The target is a SprT-like domain-containing protein from a Candidatus Acetothermia bacterium, possibly a single domain of it. Its site is mostly helical, with a hydrophobic patch bordered by many acidic side chains.

Target sequence: MPHRRKRLRWIKIGLARYELRWTIEGLRDGEEDGLFDPVGGTIKLHPELRDQPAEAFYVLVHELLHALIYTYGPRMSEAREEDLVTRWAMPLAEALVESGLVNLKEIKL

The starting design, a 67-residue minibinder, meets the site with two helices: DPTENLSPLERFFLADTERSDANGRTRRAARFYRTLRRFQERKGNPEMVDYLSRQIERLEREIEAAQ

Modelled complex:
């Protein structure tokens, strides 16, 4: 039997599947740690976060919230969306980790 | 102890950010210290806010000096 869990490869939100990619492609150099790209069908994480599981998980939650707003709305300005997502990302990540639903030591991103 | 009131996620997050700081990833460390500070401000943890502010100010000076 295989002993290892496969790395998360894609995430389904609504009817769409978004590939999870560790890449700098499309990230603003030196300024962005993740990106939700609905046209390309990807959620990107900066490769340097591979050794930073709490930061990586926070960034993933941040981008997933963008994906939820894109899929279910409401429509809003980029500035308002970023403010809302930034407010929610850490509390949501905390809720998942503190409940034991996510174990940062075992997470395979 | 400023870390006394951090959640488990926040403790790991701080450890990640401090590792980036120690490894010379100055801009990344500053961004994540600011992220954590925003949440500590909202939940009312002034000792951690003060610690994070000192780190941010130090890193911002390093960034300016390198330009």
């Amino acid at each position: 039997m295989p002993h290892r869990r496969k790395r998360l490869r894609w995430i389904k939100i609504g009817l769409a599947r978004y590939e999870l990619r560790w890449t700098i492609e499309g990230l603003r150099d030196g300024e962005e740690d993740g990106l939700f790209d609905p046209v390309g069908g990807t959620i990107k994480l900066h490769p340097e976060l591979r050794d930073q599981p709490a930061e990586a998980f926070y960034v993933l939650v941040h981008e997933l919230l963008h994906a939820l707003i894109y899929t279910y709305g409401p429509r809003m300005s980029e500035a308002r969306e970023e403010d809302l997502v930034t407010r929610w990302a850490m509390p949501l990540a905390e809720a998942l980790v503190e409940s034991g639903l996510v174990n940062l030591k075992e997470i395979k991103l | 102890d400023p870390t006394e009131n951090l959640s488990p996620l926040e403790r790991f997050f701080l450890a990640d950010t401090e590792r980036s700081d120690a490894n010379g990833r100055t801009r990344r460390a500053a961004r994540f210290y600011r992220t954590l500070r925003r949440f500590q401000e909202r939940k009312g943890n002034p000792e951690m806010v003060d610690y994070l502010s000192r780190q941010i100010e130090r890193l911002e000076r390093e960034i300016e000096a390198a330009q």

All structures here are computed, and every verdict on binding comes from a prediction rather than a measurement.

The first candidate carries S20H and R38S. Binder S20, in helix 1, hydrogen-bonds to target Q52, while R38, in helix 2, grazes target T86. The ranking stays about level, so the starting design is kept. H20 rests against Q52 and bonds to target E55, and S38 has no lasting contact, perhaps an even trade.

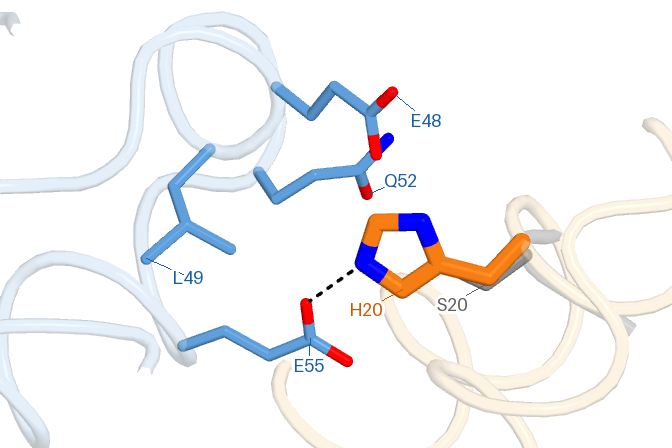
S20H near target Q52 and E55, with the old side chain gray, the new one orange and target residues blue. Throughout, dashed lines are the polar contacts of just the one model drawn; the discussion ignores those that don't recur across predictions.

Next come E10K and T17R in helix 1, where E10 lies against the like-charged target E94 and T17 hydrogen-bonds to target E55. This candidate ranks worse and is dropped. Positive charges might seem suited to these acids, but the binder cannot be placed reliably, so contacts offer no explanation.

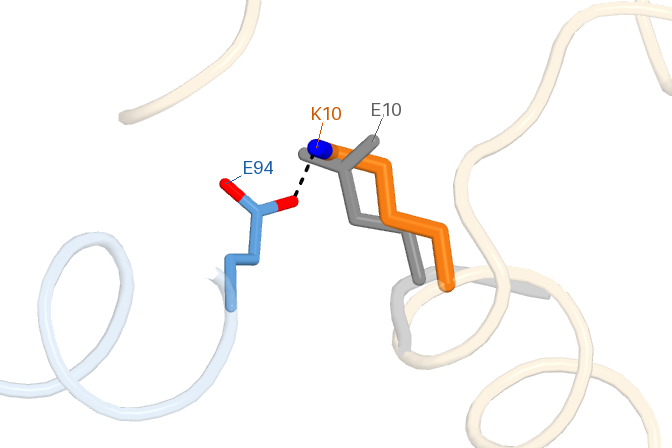
E10K beside target E94.

L9I alters a helix 1 leucine lying on target M90, A93, E94 and V97, and R42Y replaces a helix 2 arginine next to target R87. The prediction hardly moves, and neither is retained. I9 loses M90, while Y42 hydrogen-bonds to R87; a small loss and a small gain may cancel.

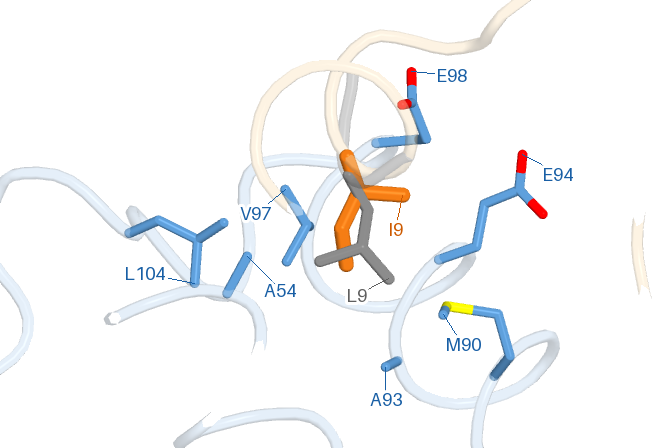
L9I among target M90, A93, E94 and V97.

F13K and T17Y change neighboring turns of helix 1. F13 touches target A54, E55, Y58 and M90, and T17 bonds to E55. The result is roughly a tie, leaving the starting design in place. K13 gives up Y58 but forms a salt bridge with E55, to which Y17 also bonds. These polar contacts may offset the lost aromatic packing.

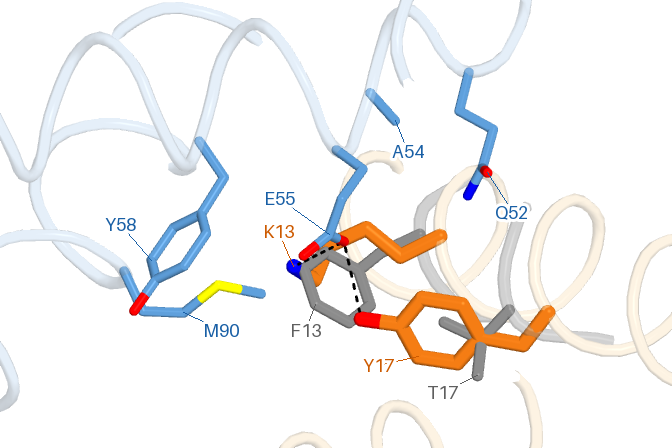
F13K and T17Y with target A54, E55, Y58 and M90.

Another candidate combines E10L, at the acid beside target E94, with R28Q, at a helix 2 arginine salt-bridged to target D33 and E48. It comes out ahead in the prediction and becomes the best design so far. L10 lies against target M90 and E94, while Q28 exchanges the bridges for a hydrogen bond to target E55. Replacing a like-charge encounter with nonpolar contact may contribute, but neither mutation can be credited alone.

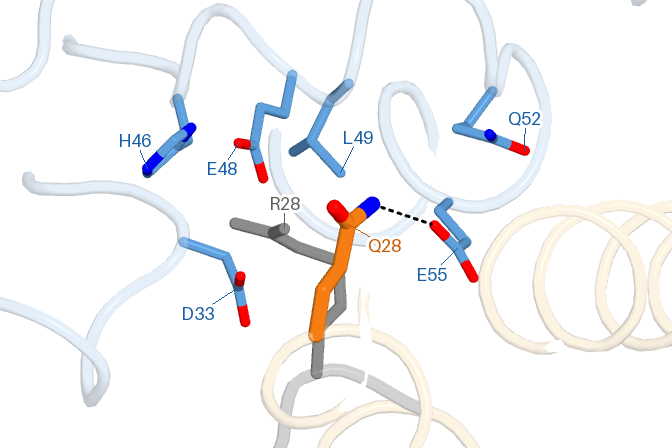
R28Q near target D33, E48 and E55.

On this new background, R38T and F39L alter helix 2, where R38 touches target T86 and F39 covers target M90, P91 and E94. The candidate ranks about the same and is set aside. T38 makes no stable contact and L39 keeps only M90, suggesting that neither large side chain is essential.

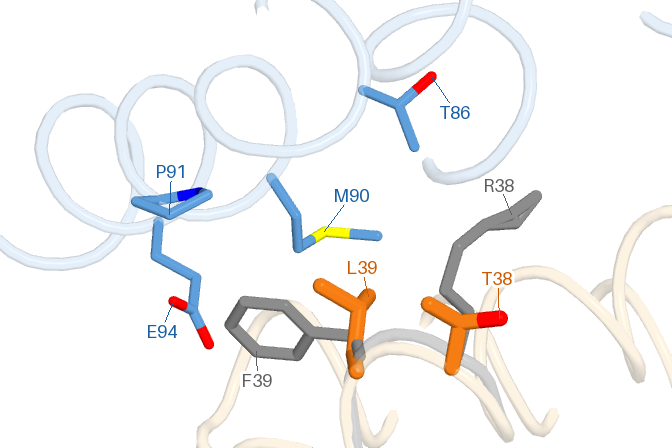
F39L and R38T with target T86, M90, P91 and E94.

L9R and F32Y affect both helices. L9 now sits on target A54, A93, E94 and V97, and F32 on target D33, L49, E55 and V59. The pair falls far behind the best design so far and yields no trustworthy pose. A charge on a largely nonpolar patch could be costly, as could crowding by the added hydroxyl.

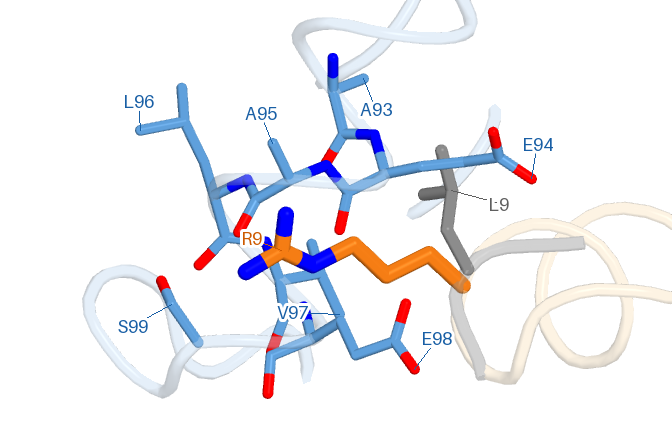
L9R, laid onto the earlier design's pose, near target A93, E94, V97 and E98.

R31Q comes with R38Y in helix 2. R31 bonds to the backbone of target G30, leans on E31 and salt-bridges D33; binder R38 touches target T86. This combination ranks worse. Q31 only brushes D33, Y38 scarcely reaches target R87, and binder R42 loses its contact there. Taking a long, positive side chain from the acidic loop is a plausible cause.

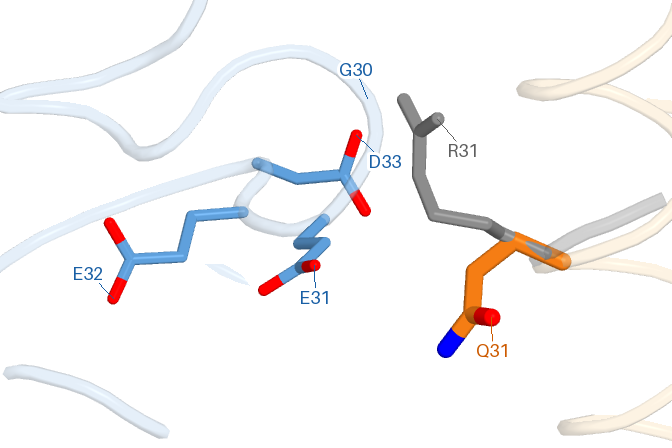
R31Q beside target G30, E31, E32 and D33.

The next mutations are D16N and F39Q. D16, in helix 1, touches target Q52 and hydrogen-bonds to the backbone of A54 and E55, while binder F39 covers target M90, P91 and E94. The candidate comes out behind. N16 loses those bonds, and Q39 retains only M90. Aspartate probably suits the exposed backbone NH groups at the start of a target helix better than neutral asparagine, though D16N is not tested alone.

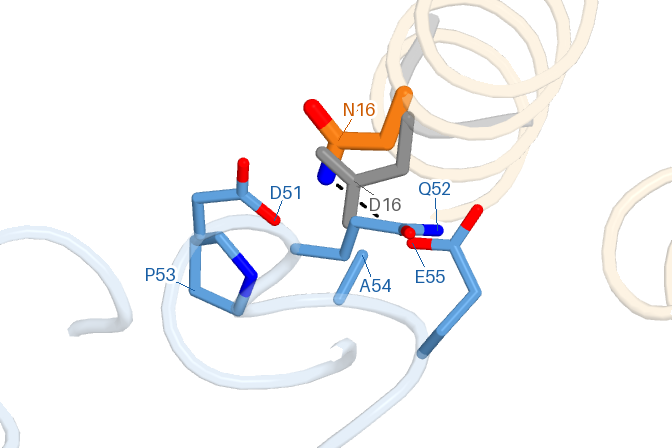
D16N near target Q52, P53, A54 and E55.

F32L and F39Y replace the helix 2 rings that meet target D33, L49, E55 and V59, and target M90, P91 and E94, respectively. A worse ranking follows. Y39 preserves its contacts and adds a hydrogen bond to E94, whereas L32 reaches only E55, so lost packing at position 32 is the likelier cause.

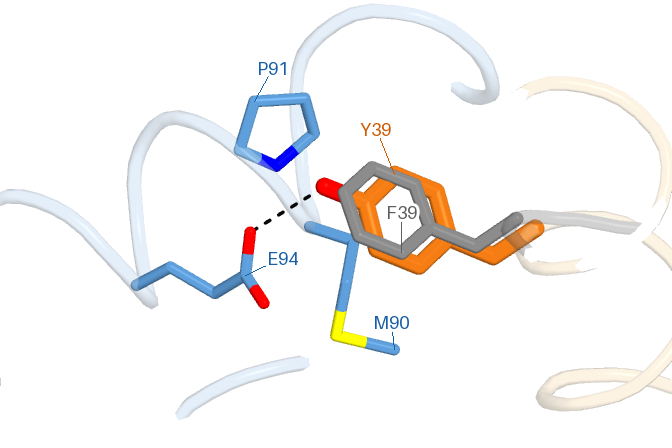
F39Y with target M90, P91 and E94.

F32N changes that same ring beside target L49 and V59, and R42E reverses the binder's charge next to target R87. The prediction puts this pair behind. N32 keeps just a hydrogen bond to target E55, and E42 hardly meets R87. The ring's broad contact again seems to be missed, and no salt bridge forms at position 42 to compensate.

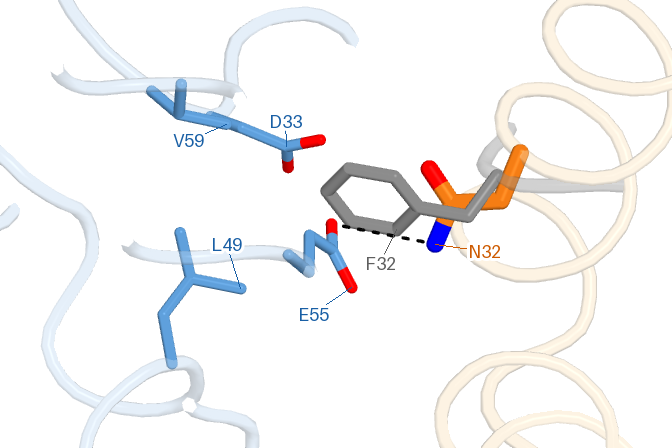
F32N among target D33, L49, E55 and V59.

In helix 1, D16P replaces the aspartate bonded to the backbone of target A54 and E55, and S20G the serine bonded to target Q52. The candidate ranks far worse, with no dependable placement. Proline and glycine both tend to destabilize helices, which may compound the removal of those bonding side chains.

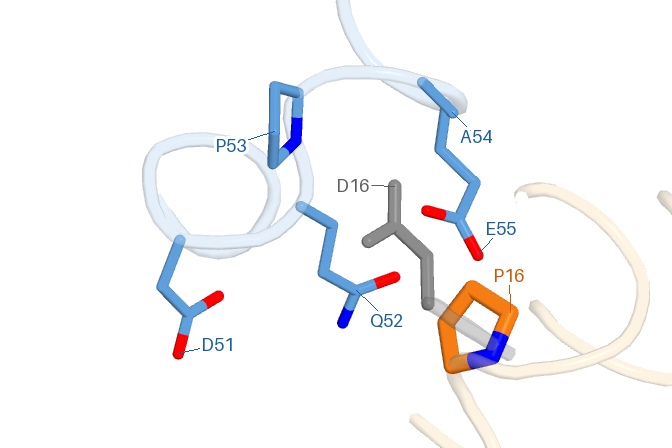
D16P near target Q52, A54 and E55.

L9F is then paired with Q28R. L9 contacts target A54, A93, E94 and V97, and Q28 bonds to target E55. This candidate comes out far ahead, and both mutations are carried forward. F9 keeps the leucine's partners, extends to target E98 and L104, and makes a backbone hydrogen bond with E98. The restored R28 salt-bridges target D33 and E48 again and touches H46. Fuller packing and complementary charge could both contribute, so the earlier gain may have come despite R28Q.

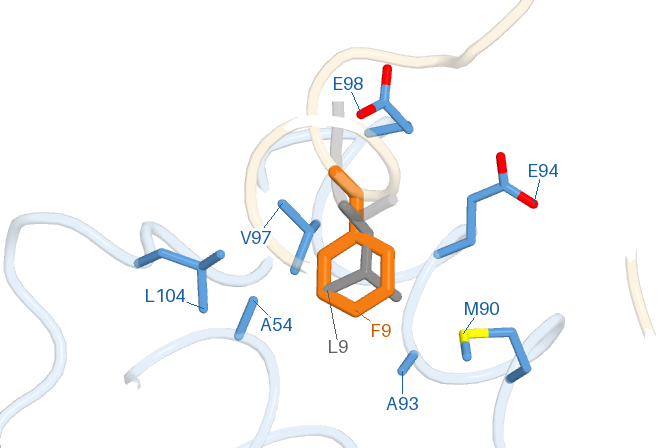
L9F among target A54, A93, E94, V97, E98 and L104.

F12L replaces a helix 1 ring touching target L104, and F39N the helix 2 ring over target M90, P91 and E94. The pair ranks better, giving a new best design so far. L12 merely skims target A54 and L104, and N39 touches only M90. These reduced contacts do not explain the gain.

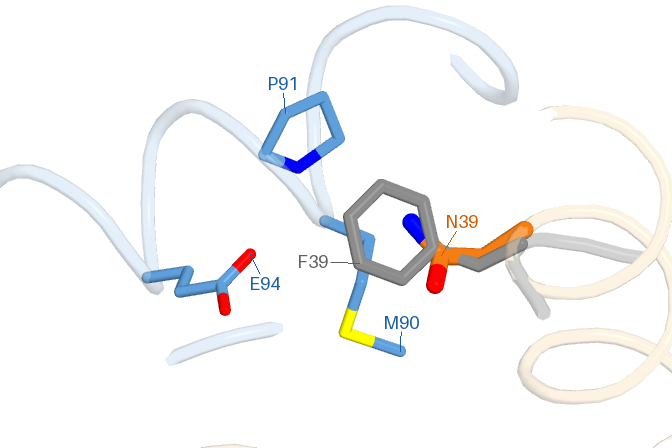
F39N with target M90, P91 and E94.

P8E and N23R lie at opposite ends of helix 1. P8 rests on target E98, while N23 has no consistent partner. The candidate lands far behind, and its pose is uncertain. Glutamate may repel E98, or proline may help shape the start of the helix, but N23R could also be responsible.

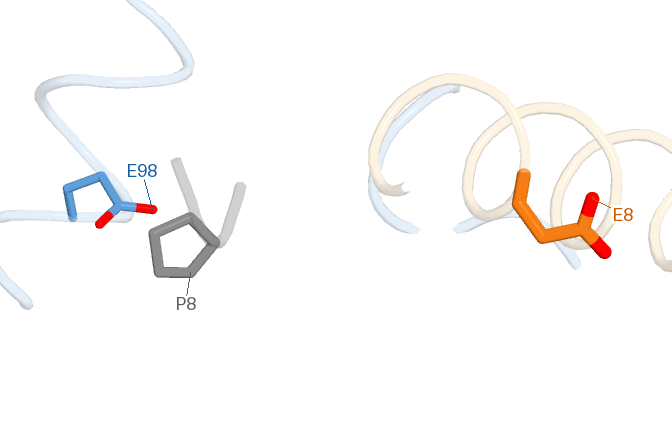
P8E, laid onto the earlier design's pose, beside target E98.

L10D changes the leucine against target M90 and E94, and R25S a loop arginine salt-bridged to target E48. The ranking is essentially unchanged, and neither is adopted. D10 sits near the like-charged E94 and S25 only grazes E48, but binder F9 picks up target M90 and binder S7 bonds to target E98. Those gains may compensate, and an acid at position 10 appears tolerable in this setting.

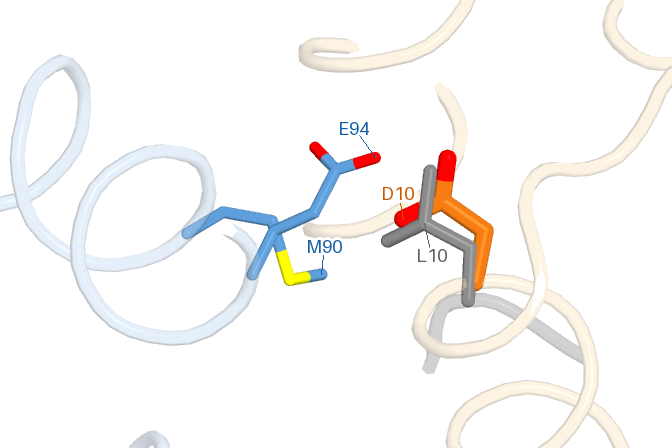
L10D beside target M90 and E94.

The best design overall carries L9F, E10L, F12L and F39N, with R28 restored. It ranks far better than the start, and its predicted interface is confident.

Final sequence: DPTENLSPFLRLFLADTERSDANGRTRRAARFYRTLRRNQERKGNPEMVDYLSRQIERLEREIEAAQ

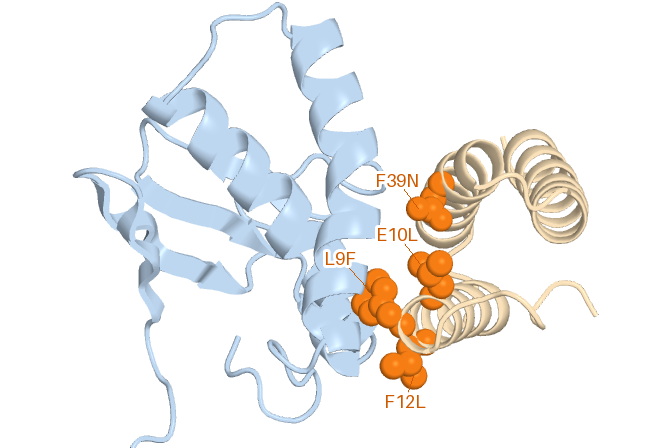
The final complex, with the target pale blue, the binder pale orange and side chains that differ from the start as orange spheres.

Because the mutations came in pairs, preferences at single positions remain inferences. The predictions favor phenylalanine at binder position 9, over target A93, V97 and L104, and at position 32, against target Y58 and V59. They favor aspartate at binder position 16 for the backbone of target A54 and E55, and arginines at 28 and 31 for the acidic region around target D33 and E48. Binder L10, F13, T17 and S20 add contacts but accept some substitutions, and positions 12 and 39 need no aromatic ring.

Changes to avoid in the binder, by the same predictions, include arginine at 9, a smaller or more polar residue at 32, and the loss of D16 or R31. Proline and glycine within helix 1 and an acid at position 8 also look risky. Positive charge seems useful where it reaches a specific partner, and simply adding it opposite this acidic surface does not ensure a better ranking.